User: The target is an HPt domain-containing protein from Nitrogeniibacter mangrovi.

Target sequence: MNLETLEALGDASVPRLEDDSEAERQALARWLHSTKGALASVGLQALAKAIEEAERDVSDGAVPAPRVNDTVEAIGRRLGPAVAELRRYLETPVCSG

Starting binder: SEYINMLKRAGNEGEVLSFINLTLFLIDEYIRKGEYSLELLKKWRTTAREMRDFLNEREESREVRRLRRRVKRMIRRIERLIRELENN

Folding the sequences together gives this model.
């Protein structure tokens, strides 16, 4: 089940590059790879593609940590509201409209 | 159309199929967890029917065909649950 991963991404509980070490970059790359698979498995191909690009950026040492962090956070900010909106819609019974 | 219009506001038209996938995933989770009521099931039935109507208007593709089958199965599942609750 990948829903918890998708919700974490939307809640901005995303790993960040704090010290910008090789170990941190490898850990973030692994997390991004898993997140790409989760998005693709539920059909969110455009977001999965954006995560794939972020994965390349984190692996490329020339891309600075603040830019990597900003990219990942921006993707998360897009997904979280969408999931929340869908949950609110599905959890609200039909009333007089 | 309320559901489809909401999806179009949340993303561009190319992402609507993906959001339909996500919505089906969420409904399945609610049903597997027993987190539903007669009123919610009726809401989800309407939602799934809107998905079906939207998909029937789309150009044929493997993704559209696969999604139509998922929506059809979800509608049958929801209708069965509604009948069970109404008969009890």
């Amino acid at each position: 089940m990948n829903l918890e991963t998708l919700e974490a991404l939307g809640d901005a509980s995303v790993p960040r590059l704090e010290d910008d070490s090789e170990a941190e970059r490898q850990a973030l790359a692994r997390w991004l790879h898993s997140t790409k698979g989760a998005l693709a498995s539920v059909g969110l191909q455009a977001l999965a593609k954006a995560i794939e690009e972020a994965e390349r950026d984190v692996s490329d040492g020339a891309v600075p940590a603040p830019r990597v962090n900003d990219t990942v956070e921006a993707i998360g900010r897009r997904l979280g509201p969408a999931v929340a909106e869908l949950r609110r819609y599905l959890e609200t019974p039909v009333c007089s409209g | 159309s309320e559901y489809i219009n909401m999806l179009k506001r949340a993303g561009n038209e190319g992402e609507v199929l993906s959001f339909i996938n996500l919505t089906l995933f969420l409904i399945d989770e609610y049903i597997r967890k027993g987190e539903y009521s007669l009123e919610l099931l009726k809401k989800w039935r309407t939602t799934a029917r809107e998905m079906r109507d939207f998909l029937n208007e789309r150009e044929e593709s493997r993704e559209v065909r696969r999604l139509r089958r998922r929506v059809k199965r979800m509608i049958r599942r929801i209708e069965r649950l509604i009948r069970e609750l109404e008969n009890n």

Model: All structures and shifts in binding described here are computed predictions, unconfirmed by measurement.

User: What happens with methionine in place of the binder's Ser18 and asparagine in place of Tyr30?

Model: This variant ranks worse than the starting baseline. Ser18 hydrogen-bonds to the target's Gly43 backbone, and Tyr30 to its Arg87 and Glu91. The variant cannot be placed reliably, so its contacts are unknown.

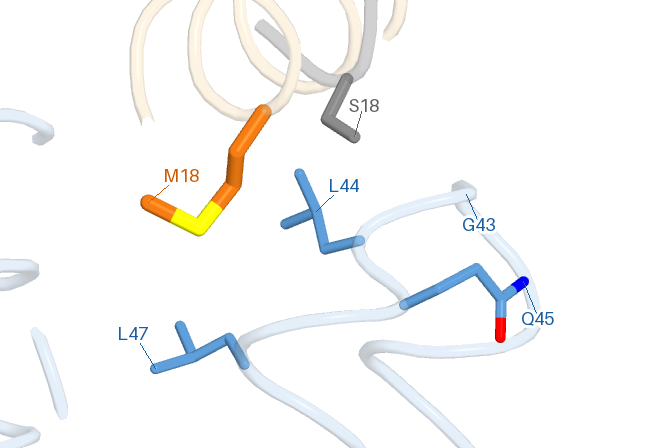
Methionine in place of Ser18 near Gly43 and Leu44, with the old side chain gray, the new orange and target residues blue. These views use one predicted model apiece and draw its polar contacts as dashes; some don't hold up in repeat predictions, and the text doesn't count them.

User: And leucine in place of Asn21, with tyrosine in place of Phe25?

Model: It ranks about the same, so the baseline stays. Both positions still touch target Val42, though the ring at 25 loses target Leu3.

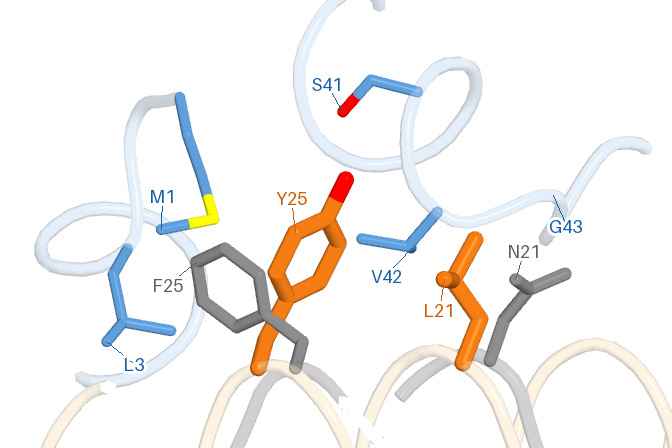
Leucine at 21 and tyrosine at 25, with target Met1, Leu3 and Val42.

User: What about aspartate in place of Ser18 and alanine in place of Glu39?

Model: This ranks better and becomes the baseline. Where serine bonds to target Gly43, Asp18 hydrogen-bonds to the backbone of target Gln45, Ala46 and Leu47. These begin a helix, whose exposed amide groups probably suit a carboxylate. Binder Asn21 takes over the Gly43 bond, while Ala39 only grazes target Pro93.

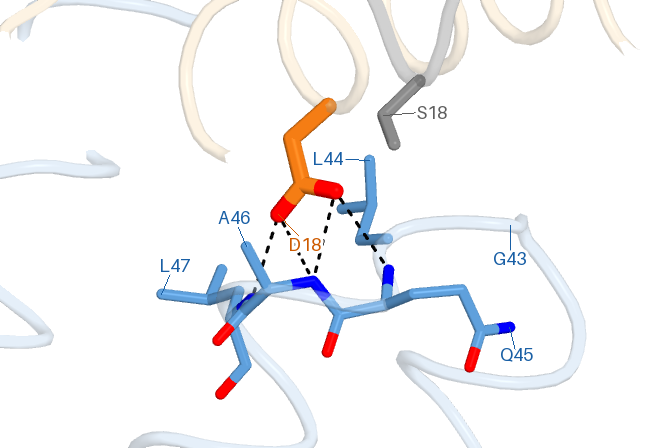
Aspartate in place of Ser18, beside target Gln45, Ala46 and Leu47.

User: Phenylalanine in place of Tyr3, with serine in place of Asn88?

Model: A weaker binder is expected. Either ring rests on target Leu86 and Tyr89, and position 88 makes no lasting contact. Binder Thr47 loses its contact with Tyr89, which may contribute.

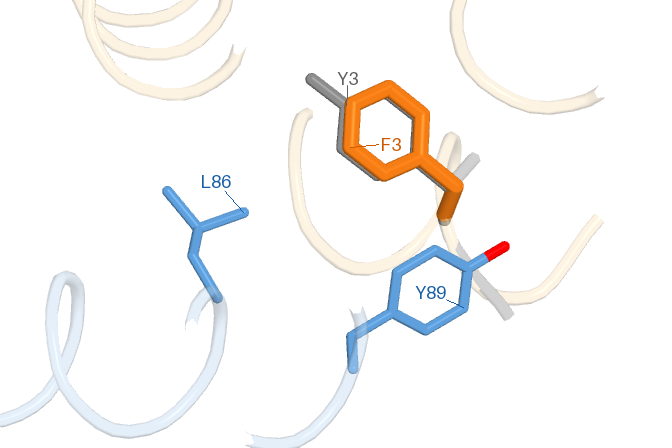
Phenylalanine in place of Tyr3, with target Leu86 and Tyr89.

User: Suppose phenylalanine in place of Tyr3 comes with lysine in place of Tyr30?

Model: That ranks worse. Lys30 turns a hydrogen bond with target Glu91 into a salt bridge, but leaves target Leu90 and sits near the positive Arg87, a possible repulsion. Phe3 keeps tyrosine's contacts.

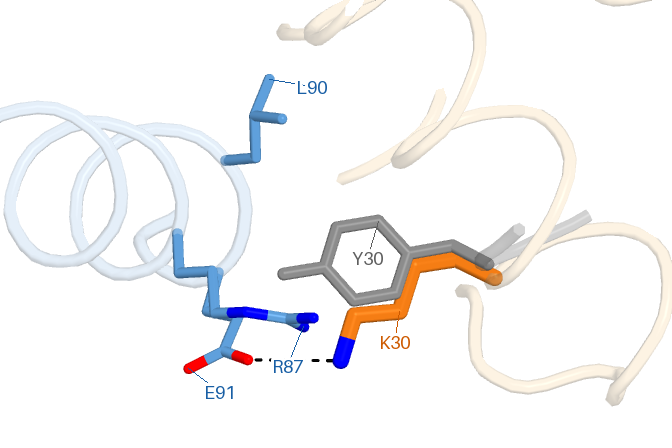
Lysine in place of Tyr30, with target Arg87, Leu90 and Glu91.

User: Serine in place of Asp18 and leucine in place of Ile27?

Model: The variant ranks far worse. Position 27 still touches target Leu90, but serine trades the bonds to the target's Gln45, Ala46 and Leu47 for Gly43. Uncapping that helix is the likely cost.

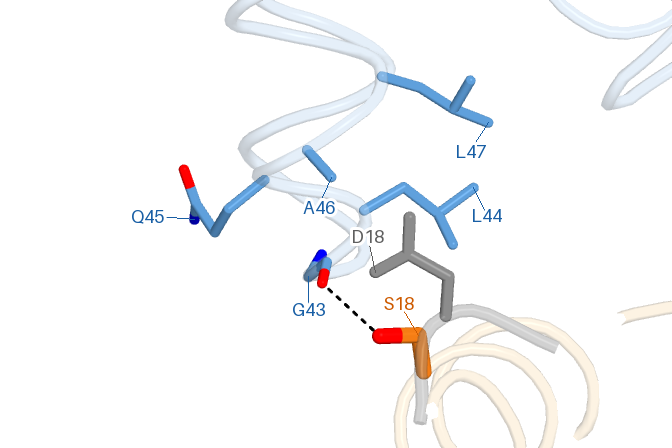
Serine in place of Asp18, beside target Gly43 through Leu47.

User: How about threonine in place of Leu22 and phenylalanine in place of Leu40?

Model: It is expected to be a weaker binder. Position 22 still meets target Leu86, and position 40 target Glu91 and Pro93, so the contacts leave this unexplained.

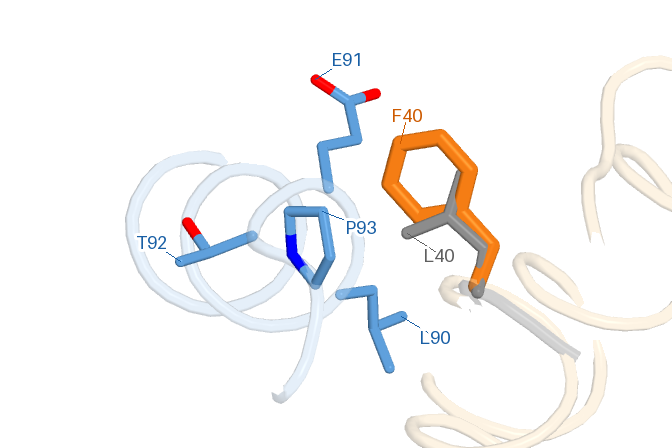
Phenylalanine in place of Leu40, with target Glu91 and Pro93.

User: Take lysine in place of Tyr30, valine in place of Glu50, asparagine in place of Lys72 and leucine in place of Ile78.

Model: Together they rank better and enter the baseline. Lys30 again forms a salt bridge with target Glu91, now without crowding Arg87, and binder Arg70 gains a bond to the target's Val42 backbone. The other new residues lack lasting target contacts, but no mutation can be credited alone.

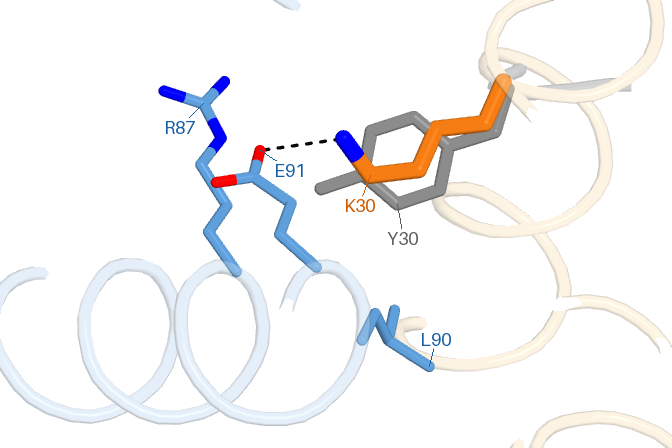
Lysine in place of Tyr30, with target Arg87, Leu90 and Glu91.

User: Phenylalanine in place of Tyr3 and methionine in place of Asp18?

Model: A much weaker binder is expected. Methionine touches target Leu47 but cannot supply aspartate's backbone hydrogen bonds, probably the main loss, since Phe3 still lies against target Tyr89.

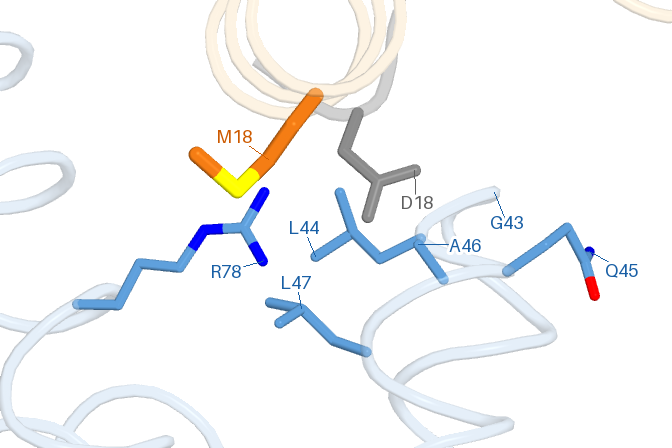
Methionine in place of Asp18, with target Gln45, Ala46 and Leu47.

User: And phenylalanine in place of Tyr3 with glutamine in place of Ala10?

Model: The ranking is essentially unchanged, and the baseline stays. Phe3 keeps target Tyr89, and position 10 has no persistent partner either way. Tyrosine's hydroxyl appears dispensable in this combination.

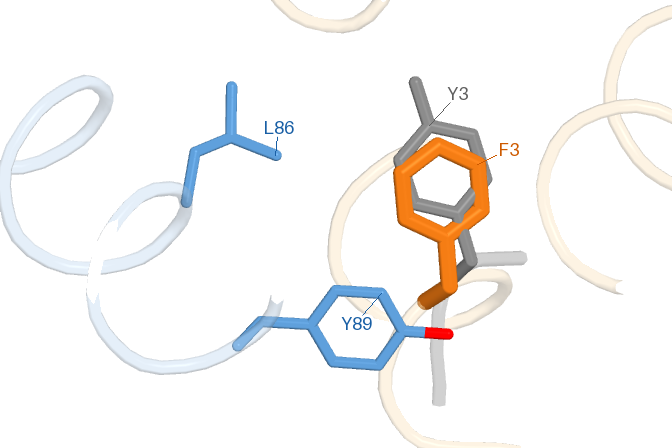
Phenylalanine in place of Tyr3, beside target Leu86 and Tyr89.

User: What of tyrosine in place of Leu22 and lysine in place of Thr23?

Model: This ranks far worse. The original pair covers the target's hydrophobic Val83, Leu86 and Leu90. No dependable complex emerges for the variant; a bulky ring and a charge plausibly fit that patch poorly.

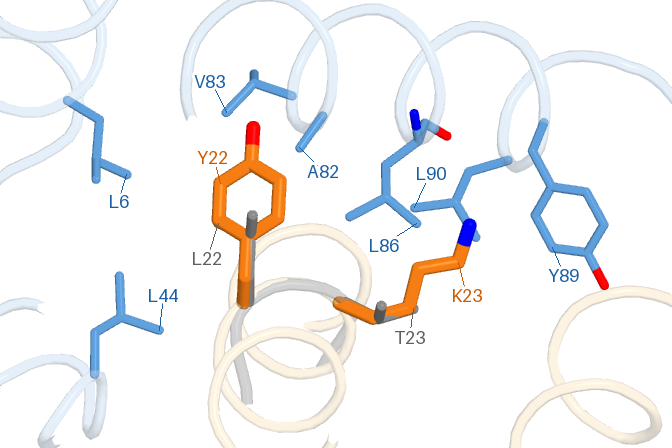
Tyrosine at 22 and lysine at 23, overlaid on the baseline's pose near target Val83, Leu86 and Leu90.

User: Alanine in place of Leu55 and glycine in place of Glu57?

Model: A stronger binder is expected, and both join the baseline. These positions in the binder's third helix make no lasting target contact before or after, so contacts do not explain the gain.

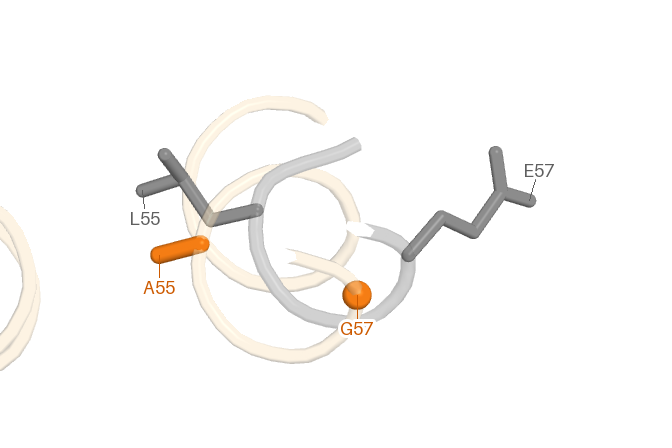
Alanine at 55 and glycine at 57, with no target residue nearby.

User: Serine in place of Asp18, with tyrosine in place of Lys30?

Model: It ranks far worse. Serine merely brushes target Leu44, Gln45 and Ala46, losing the backbone bonds, while tyrosine exchanges the salt bridge to target Glu91 for a hydrogen bond. Earlier variants point toward position 18 as the larger cost.

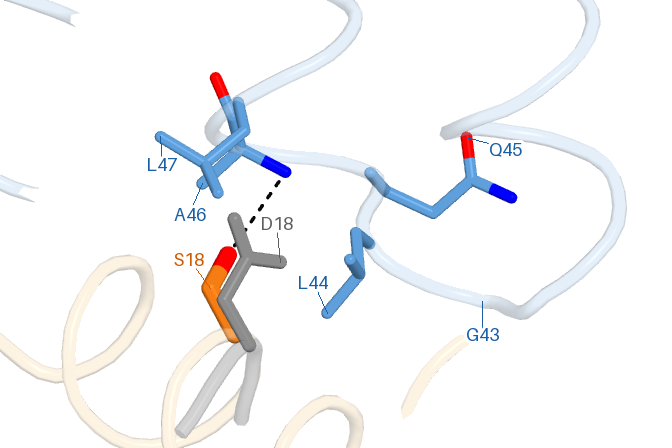
Serine in place of Asp18, near target Leu44, Gln45 and Ala46.

User: Consider glutamine in place of Met6, isoleucine in place of Phe19, and tyrosine in place of both Leu40 and Lys43.

Model: This is expected to be a much weaker binder. Position 6 loses target Tyr89, and position 19 loses target Ala82. Tyr43 keeps lysine's backbone bonds and Tyr40 adds one to target Glu91, so lost hydrophobic packing may be responsible, though the mutations cannot be separated.

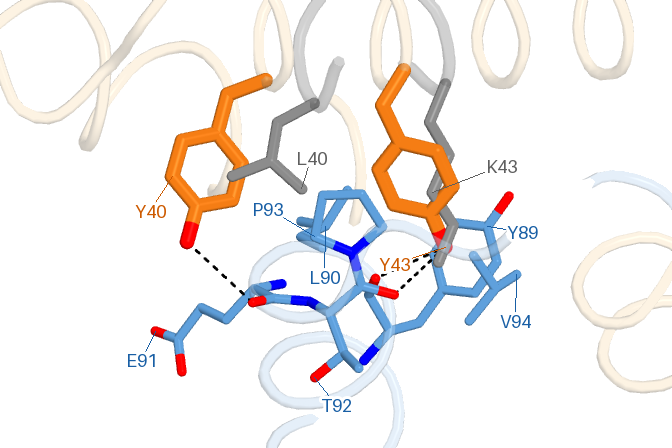
Tyrosines in place of Leu40 and Lys43, along target Tyr89 through Val94.

User: Glutamine in place of Ala10 and leucine in place of Phe19?

Model: The pair ranks worse. Gln10 gains a hydrogen bond to target Glu85, but Leu19 scarcely reaches target Ala82 and Leu86, which phenylalanine covers. The smaller side chain probably underfills that site.

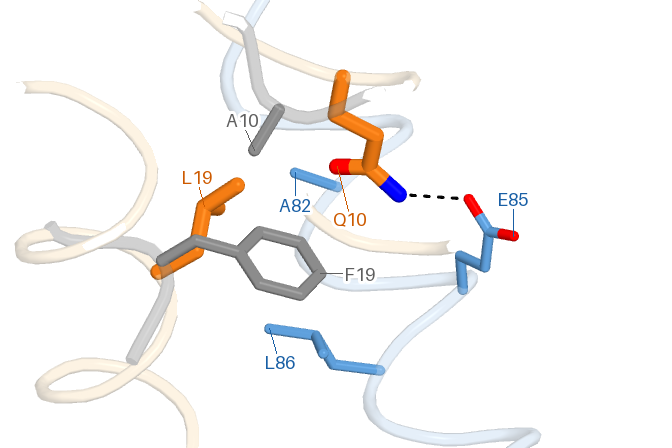
Glutamine at 10 and leucine at 19, with target Ala82, Glu85 and Leu86.

User: What about alanine in place of both Ile4 and Val16, leucine in place of Phe19 and glutamate in place of Arg66?

Model: That also ranks worse. Leu19 retains target Leu86 but loses Ala82. The other positions have no stable target partners, again suggesting that the ring matters.

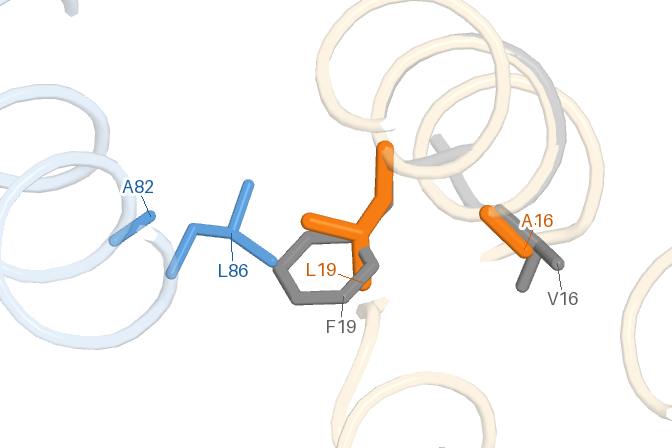
Alanine at 16 and leucine at 19, with target Ala82 and Leu86.

User: Serine in place of Asp18 and tryptophan in place of Phe19?

Model: A far weaker binder is expected. Tryptophan adds contacts with target Leu44 and Leu79, but serine again gives up the helix cap for target Gly43. Extra packing apparently does not compensate.

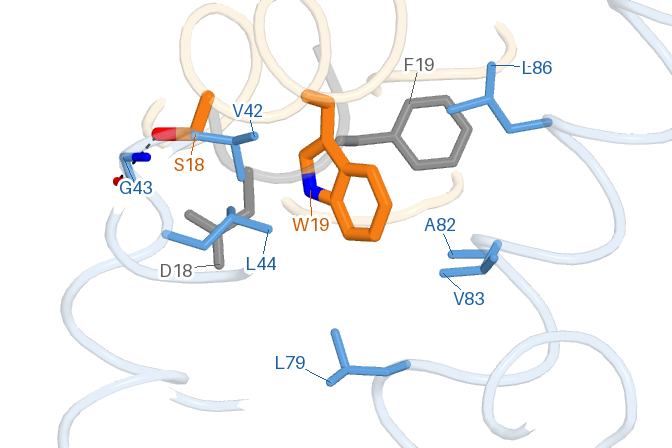
Serine at 18 and tryptophan at 19, with target Gly43, Leu44 and Leu79.

User: And aspartate in place of Glu2, arginine in place of Glu15, and lysine in place of both Glu29 and Arg70?

Model: This variant ranks worse. Arg15 replaces a salt bridge to target Arg78 with a like-charge pairing, and Lys70 loses the bond to target Val42; either could hurt. Asp2 keeps target Tyr89, and position 29 remains unengaged.

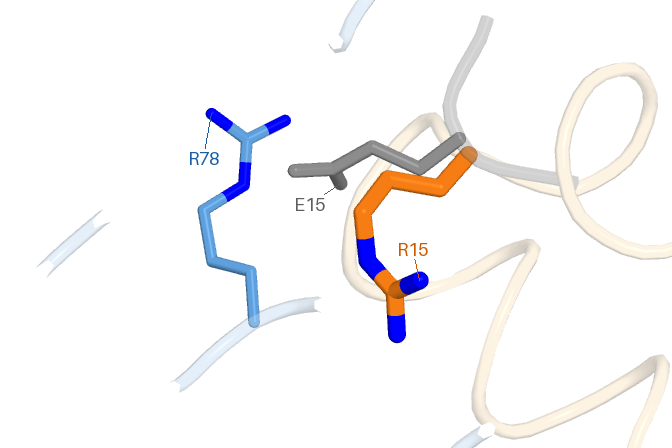
Arginine in place of Glu15, beside target Arg78.

User: Which design ranks best overall?

Model: The one carrying Asp18, Lys30, Ala39, Val50, Ala55, Gly57, Asn72 and Leu78, which ranks far better than the start.

Its sequence: SEYINMLKRAGNEGEVLDFINLTLFLIDEKIRKGEYSLALLKKWRTTARVMRDFANGREESREVRRLRRRVNRMIRRLERLIRELENN

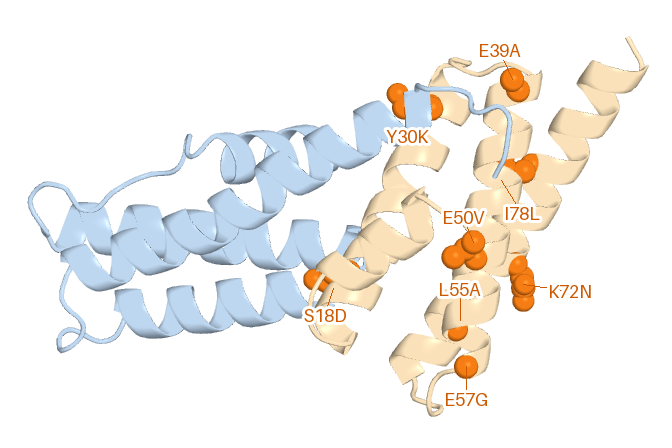
The final complex, with the target pale blue, the binder pale orange and mutated side chains as orange spheres.

User: What does this target want from a binder?

Model: The predictions most consistently favor aspartate at binder position 18, capping the target helix that begins at Gln45. Every variant removing it ranks far worse, although each carries another mutation.

They also favor nonpolar packing by binder Met6, Phe19, Leu22 and Thr23 across the target's Ala82, Val83, Leu86, Tyr89 and Leu90. Around that patch, the best design pairs Glu15 with target Arg78 and Lys30 with target Glu91, though lysine's results are mixed. Binder Asn21, Lys43, Trp44 and Arg70 donate hydrogen bonds to the target's backbone.

Judging from combined mutations, the predictions discourage serine or methionine at 18, smaller aliphatic residues at 19, bulk and charge together at 22 and 23, and a positive residue facing target Arg78.